A proline in a surface loop marked the middle of this site on a META domain-containing protein from Xanthobacter autotrophicus. On one side lay strands bearing lysines and small hydrophobic residues, and on the other a helix with exposed leucines and charges. The binder was an antibody Fv, numbered sequentially along each chain, VH and VL. All structures and changes in binding were computed, and none was measured.

Target: MPLTPVGEWLAETIGSGGVLDRIQTTLVLGADGAVSGSGGCNRYSGKAKLSGAALLFGPLSDNRMACAPAVMAQEQKFLLALERTRAWRIDPLRRKLTLVDLTGTELVRFSTR

Starting design: VH: QVQLKESGPGLVAPSQSLSITCTVSGFSLSSYGINWVRQPPEKGLEWLGMISAYGEAEYNSALKSRLSITKDNSKSQVFLKMNSLQTDDTARYYCAMGEWGDYLAYWGQGTLVTVSA VL: NIMMTQSPSSLAVSAGEKVTMSCKSSQSLSLDDDDLNLLAWYQQKPGQSPKLLIYWASDRESGVPDRFTGSGSGTDFTLTINSVQTEDLAVYYCHQDYTGPTFGGGTKLEIK

In silico complex, binder last:
């Protein structure tokens, strides 16, 4: 019973690190390829293309507000990870979404919301 | 309209450095990465590197020690610097970008750089 | 680095004929189970910048005539022009964007 990456997701890890406490970094992926969410500081939006296991994010725009340096650093790391994404994986038992680069290296891991 | 335009020195002596500016319009450098590609006369295309929307650069591994790509989002400019030029660096240098990943939908006209004593 | 080999290096055909050209990569360009092939085709007419024709091996860029067809997967890819027009005189390059993007050597198409 495979799931798709369409839905609402909460980041658990970005790269090799966790997510700052009290900061929600989120991804909402629509069936039509619409993308939105929070990078932790800023809301972002854009488009993605989904084809089988392939997932590619187009340009993302945000509201460019300033937050604490650590929050801004996490947000930039997250948005870069989306830019580098080439495929997705789902653990159907644990309902985890993982975004990966060309080599299959984990960029971000999410839980359902 | 998406536009990219390269501006470079034209003629450069061997062992000197090359600096080329790509000026863009119709899109934001905070949203799109920019790639650099060169083409020697009557030869094929060679990818040099890119700078992502979020400011991280990647380089052709064979040229990495000589290349630097930076940008200024507020000026809508991307900068290519190449050190230690030799005559085989003579080429037309392009900047390019694409909406999806690294396929390159939009190209500048290119600027010819000749490396000659 | 991924080597990209194009063949033939050049060919000449009459307008209206079908043309096929090959691009081979030294390693697979397929992402997971052959779902996405990170291969593009560019057209470069004399004196012009390259123009994107095909991305993801088979998807036509907006405005590209349907006589241009990309096919193949893994390491073997083909560009087909089903009824060549005189304006199709160009060099055609394949390009991988899997890692460290590289171009093929090109196939020069001439119209008799």
């Amino acid at each position: 019973m495979p799931l798709t990456p369409v839905g609402e997701w909460l980041a658990e890890t970005i790269g090799s690190g966790g997510v700052l406490d009290r900061i929600q970094t989120t991804l909402v992926l629509g069936a039509d390829g619409a993308v939105s969410g929070s990078g932790g500081c800023n809301r972002y939006s854009g488009k993605a293309k989904l084809s089988g296991a392939a997932l590619l994010f187009g340009p993302l725009s945000d509201n460019r507000m300033a937050c604490a340096p650590a929050v801004m650093a996490q947000e930039q790391k997250f948005l870069l990870a989306l830019e580098r994404t080439r495929a997705w994986r789902i653990d159907p038992l644990r309902r985890k979404l993982t975004l990966v680069d060309l080599t299959g290296t984990e960029l971000v891991r999410f839980s359902t919301r | 309209q998406v536009q990219l335009k390269e501006s470079g020195p034209g003629l450069v002596a061997p062992s000197q450095s090359l600096s080329i500016t790509c000026t863009v319009s119709g899109f934001s450098l905070s949203s799109y990465g920019i790639n650099w590609v060169r083409q020697p006369p009557e030869k094929g295309l060679e990818w040099l590197g890119m700078i992502s929307a979020y400011g991280e650069a990647e380089y052709n591994s064979a040229l990495k020690s000589r290349l630097s790509i930076t940008k200024d989002n507020s000026k809508s400019q991307v900068f290519l610097k190449m050190n230690s030029l030799q005559t085989d660096d003579t080429a037309r240098y392009y900047c390019a970008m694409g909406e999806w990943g690294d396929y390159l939908a939009y190209w500048g006209q290119g600027t010819l750089v000749t490396v000659s004593a | 680095n991924i080597m990209m080999t194009q063949s033939p290096s050049s060919l000449a055909v009459s307008a209206g004929e079908k043309v096929t050209m090959s691009c081979k990569s030294s390693q697979s360009l397929s992402l997971d189970d052959d779902d996405l092939n990170l291969l593009a085709w560019y057209q470069q007419k004399p004196g012009q910048s390259p123009k994107l024709l095909i991305y993801w091996a088979s998807d036509r860029e907006s405005g590209v005539p349907d006589r241009f067809t990309g096919s193949g997967s893994g390491t073997d890819f083909t560009l087909t022009i089903n009824s060549v027009q005189t304006e199709d005189l160009a060099v055609y390059y394949c390009h991988q964007d899997y890692t460290g993007p590289t171009f093929g050597g090109g196939t020069k198409l001439e119209i008799k």

## Step 1: VL L31V and Y98M

VL L31 lay against target R86, A87 and L102, while VL Y98 touched L102 and hydrogen-bonded to its backbone. Replacing both put the variant behind the starting design in the prediction, with no reliable binding geometry. The shorter valine or the loss of the tyrosine's ring and hydroxyl could have been responsible.

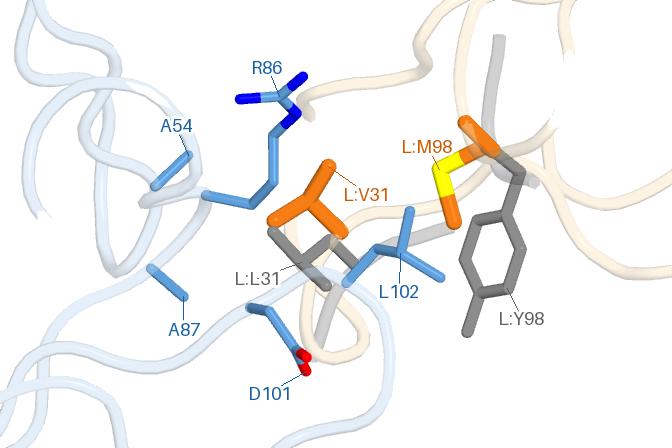
VL L31V and Y98M near target R86, A87 and L102, with old side chains gray, new ones orange and target residues blue. Only one of the repeated predictions is pictured each time, with dashes for its possible hydrogen bonds; only those that persist from model to model count as bonds in the text.

## Step 2: VH S52N and E99D

VH S52 only grazed target L80 and E83, and VH E99 formed a salt bridge with K47 and touched P59. The pair came out far ahead in the prediction and became the working design.

N52 rested against target E83, while the shorter D99 lost the salt bridge and kept only glancing contacts. Elsewhere, VL D32 gained a hydrogen bond to the target's A53 backbone, and VL L36 reached K49. The Fv may have seated better overall, though neither replacement could be credited alone.

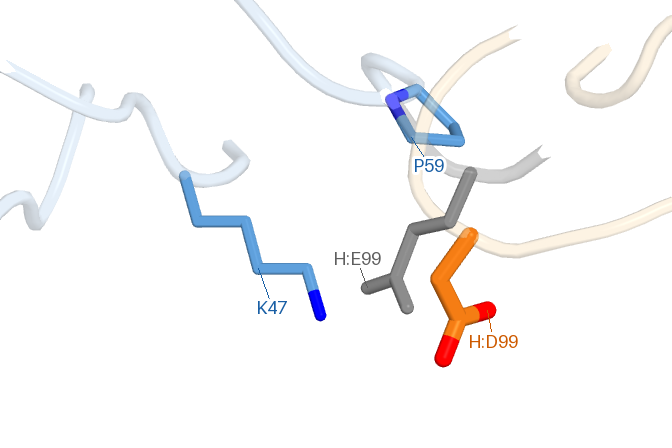
VH E99D beside target K47 and P59.

## Step 3: VL D32L

VL D32, in CDR-L1, touched target A53 and hydrogen-bonded to its backbone. Leucine here came out far behind in the prediction and left the placement of the Fv uncertain. Its bulky, nonpolar side chain may have fitted poorly against this tight target loop.

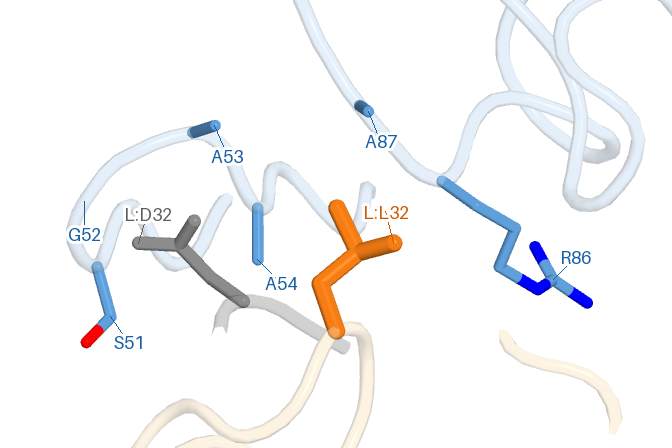
VL D32L near target S51, G52, A53 and A54.

## Step 4: VL D32A

The same aspartate, with its hold on target A53, was next trimmed to alanine. The prediction put this variant ahead, and it was carried forward.

A32 nestled against target A53 and A54, and nearby VL D34 gained contact and a hydrogen bond with S51. Both alanine and leucine gave up the aspartate's hydrogen bonding, so their opposite outcomes suggested that size mattered more here.

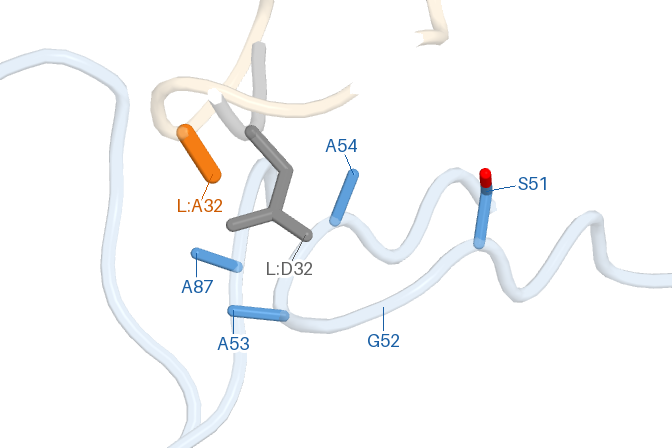
VL D32A near target S51, A53 and A54.

## Step 5: VL L31Y and Y98M

In the working design, VL L31 sat against target A54, L56 and R86, and VL Y98 against L102. With both replaced, the variant fell far behind in the prediction and had no dependable docking position. Tyrosine may have crowded position 31, but Y98M was shared with step 1 and could have contributed to both losses.

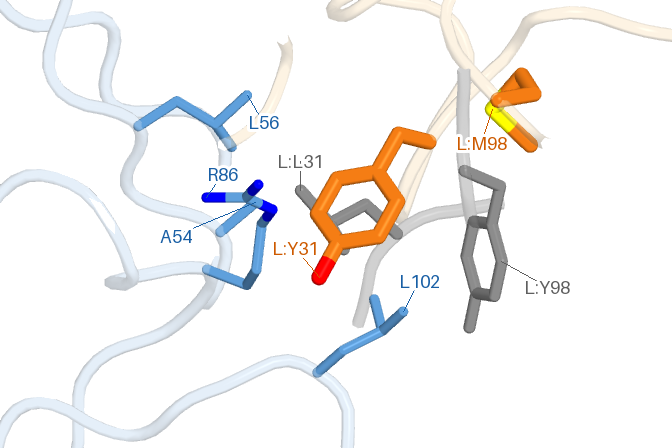
VL L31Y and Y98M with target A54, L56, R86 and L102.

## Step 6: VL D34S

VL D34 touched target S51 and hydrogen-bonded to it. Serine came out ahead in the prediction and joined the working design.

S34 still touched S51, without the hydrogen bond, and VL L36 lost its own contact with that target residue. The contacts did not explain the gain. Possibly a small, neutral polar group cost less to bury partly than a carboxylate did.

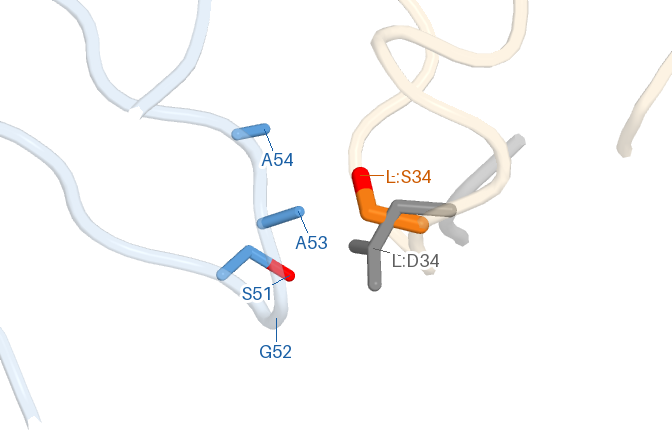
VL D34S beside target S51 and G52.

## Step 7: VH Y32T and N52K

VH Y32 covered target P59, and VH N52 rested on E83. Replacing them left the prediction about level, so the working design stayed as it was.

T32 kept the proline contact, joined by VH F27. K52 reached target E83 and R84, and the backbones of VH A53 and Y54 gained hydrogen bonds to E83. These additions may have offset the loss of the aromatic ring.

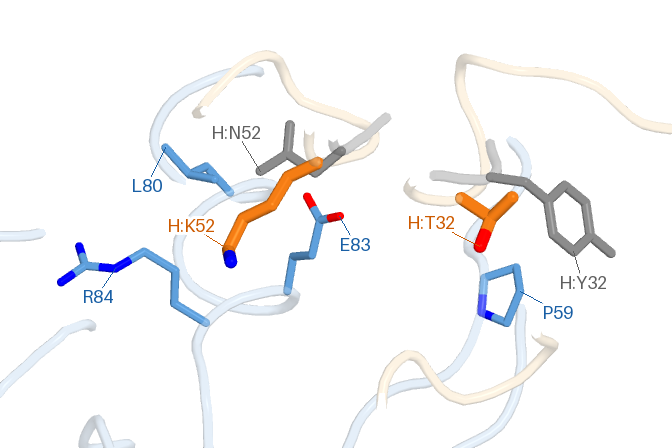
VH N52K and Y32T with target P59, E83 and R84.

## Step 8: VL L36N

VL L36 lay across target K49, A54 and L56. In the prediction, asparagine finished far behind.

The Fv shifted, with N36 hydrogen-bonding to the target backbone at S51, A53 and A54, and VL L31 and A32 engaging L102. Meanwhile VH S31, N52 and Y54 lost contacts with target L60, E83 and L79, respectively. The new polar bonds apparently could not make up for lost hydrophobic packing and a disturbed VH interface.

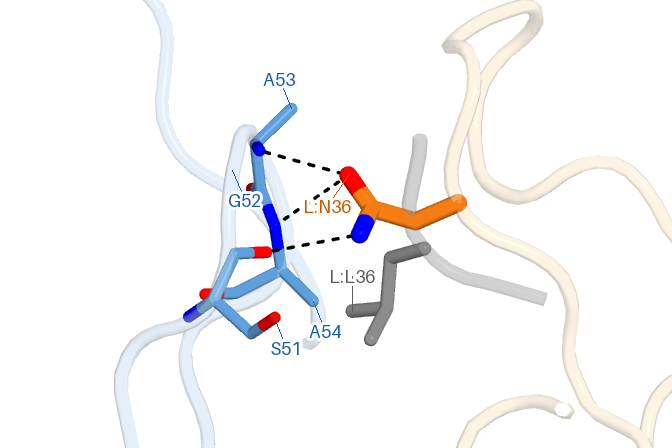
VL L36N near target S51 to A54, with the old binder laid onto the new pose.

## Step 9: VH S30T

VH S30 hydrogen-bonded to target R64. Threonine came out about even in the prediction and was not adopted. It made the same bond, so the hydroxyl seemed sufficient and the extra methyl unimportant.

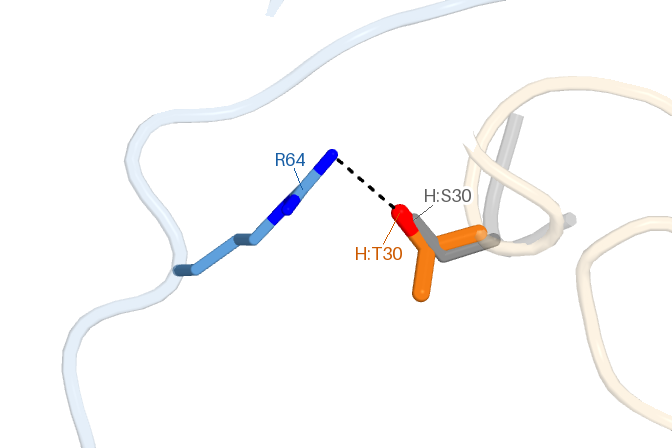
VH S30T beside target R64.

## Step 10: VH S31R and VL S34K

VH S31 hydrogen-bonded to the target's L60 backbone, and VL S34 touched S51. The prediction placed the double replacement far behind, with no trustworthy model of the complex. Long, positive side chains may have lacked room or been repelled by this basic surface, and either could have caused the loss.

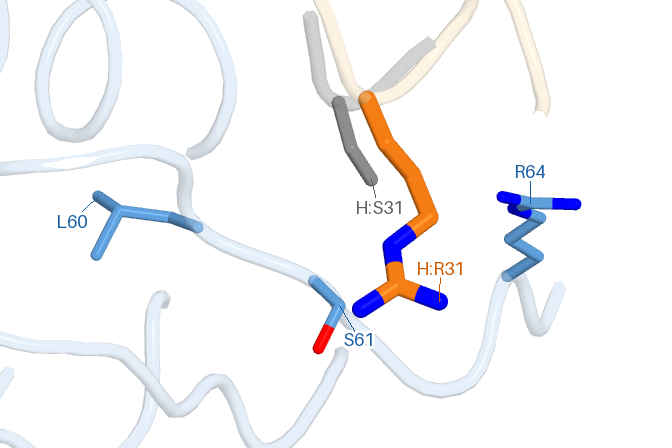
VH S31R near target L60, S61 and R64, with the variant laid onto the earlier design's pose.

## Step 11: VH Y32P

The tyrosine over target P59 was exchanged for proline, which came out behind in the prediction.

P32 still touched P59, but VH S31 lost its bond to target L60 and VH E56 its salt bridge with R84. VH Y54 left target E83 and picked up Q76. Since threonine had been tolerated in step 7, albeit with a second replacement, proline's constraint on the CDR-H1 backbone was a likelier cause than the missing aromatic ring.

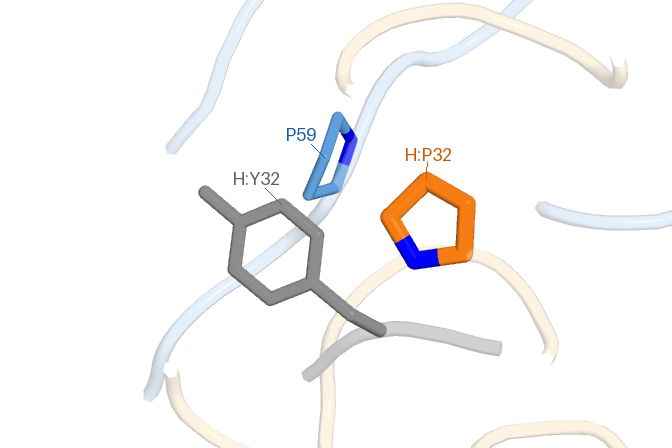
VH Y32P beside target P59.

## Step 12: VH N52R and E56Q

VH N52 touched target E83, while VH E56 lay on L80 and formed a salt bridge with R84. Predicted binding was roughly unchanged, and neither replacement was kept.

R52 spread over target L80, E83 and R84 but approached the like charge of R86. Q56 kept L80 and hydrogen-bonded to R84. The backbones of VH A53 and Y54 bonded to E83, although Y54 no longer packed against it, and VL T99 reached target L102. Gains and losses plausibly cancelled.

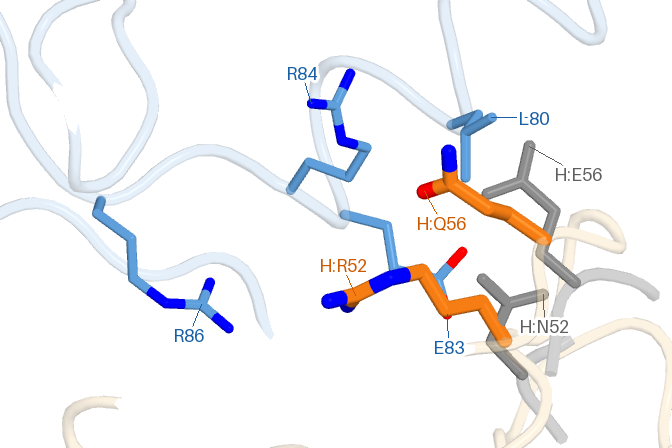
VH N52R and E56Q with target L80, E83, R84 and R86.

## Step 13: VH E56W and W100K

VH E56 engaged target L80 and R84, and VH W100, in CDR-H3, spanned K47, A48, K49, F57 and G58. Together the replacements came out behind in the prediction.

W56 kept L80 but lost the salt bridge, and K100 merely brushed target R86. VH N52 gained a hydrogen bond to target E83, while VH S31 lost its bond to L60. Exchanging a broad ring for a positive charge near two target lysines probably hurt, though its effect was not isolated.

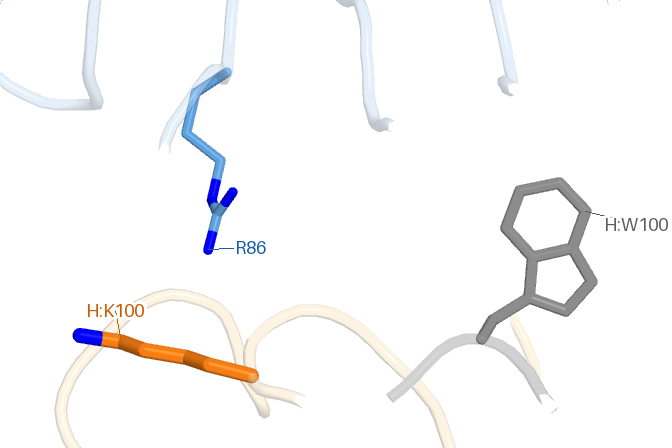
VH W100K near target R86, with the old binder laid onto the new pose.

## Step 14: VH L104M

VH L104, also in CDR-H3, had no lasting contact with the target. Methionine came out neither ahead nor behind in the prediction and was left out. It made no stable contact either, as suited a conservative change away from the interface.

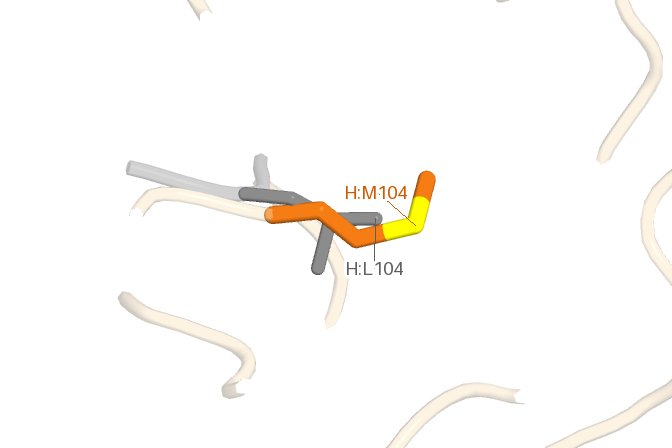
VH L104M, with no target residue close enough to be drawn.

## Step 15: VL S34V

VL S34, which rested on target S51, was changed to valine. This variant trailed far behind in the prediction, and its position on the target was unresolved. With serine ahead of aspartate and both accommodated, the spot seemed to prefer a small polar side chain to a branched hydrophobic one.

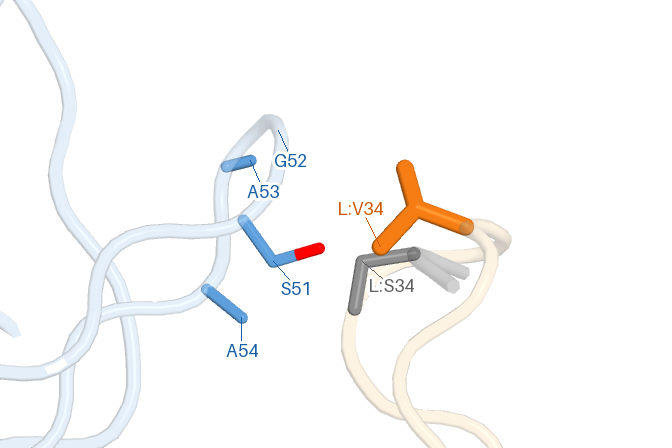
VL S34V near target S51 and G52, with the variant laid onto the earlier design's pose.

## Step 16: VH Y32M and VL L36V

VH Y32 covered target P59, and VL L36 lay on K49, A54 and L56. The pair came out far behind in the prediction, without a reliable bound arrangement. Valine may have been too short to replace the leucine's packing, consistent with step 8, but the methionine could not be ruled out.

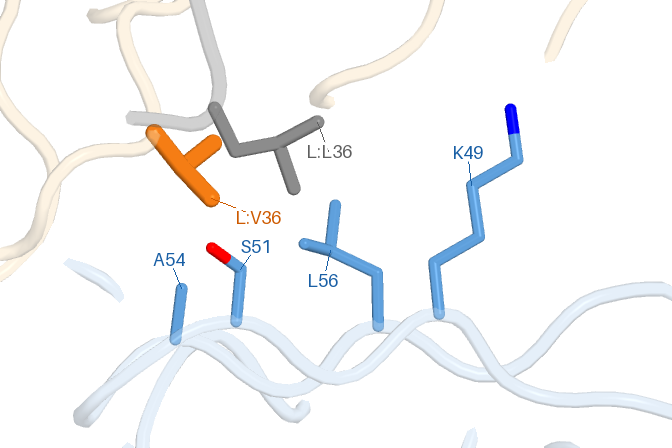
VL L36V near target K49, A54 and L56.

## The final design

The best design was the one from step 6, carrying VH S52N and E99D with VL D32A and D34S. It came out far ahead of the start in the prediction, with a confidently modelled interface.

Final design: VH: QVQLKESGPGLVAPSQSLSITCTVSGFSLSSYGINWVRQPPEKGLEWLGMINAYGEAEYNSALKSRLSITKDNSKSQVFLKMNSLQTDDTARYYCAMGDWGDYLAYWGQGTLVTVSA VL: NIMMTQSPSSLAVSAGEKVTMSCKSSQSLSLADSDLNLLAWYQQKPGQSPKLLIYWASDRESGVPDRFTGSGSGTDFTLTINSVQTEDLAVYYCHQDYTGPTFGGGTKLEIK

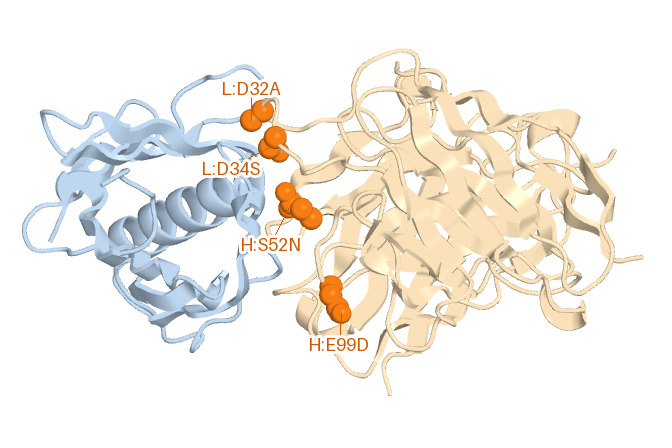
The whole final complex, with the target pale blue, the binder pale orange and side chains that differ from the start as orange spheres.

## What the target wanted

The predictions favored hydrophobic cover for the target's strands, with leucine at VL 36 over K49, A54 and L56. VH W100, VL L31 and VL Y98 also appeared worth keeping, though they were only replaced in pairs. Beside the target's S51 to A54 stretch, small side chains did best: alanine at VL 32 and serine at VL 34.

In the best model, VH S30 and S31 supplied hydrogen bonds to target R64 and L60, and VH Y32 covered P59. VH Y54 packed on the helix, flanked by polar residues at VH 52 and 56, where some variation was tolerated. VH N52 and D99 were favored as a pair.

The predictions argued against leucine at VL 32, valine at VL 34, asparagine at VL 36 and proline at VH 32, and less directly against long positive side chains at VH 31, VH 100 and VL 34. Close fit appeared to count for more than added hydrogen bonds or salt bridges.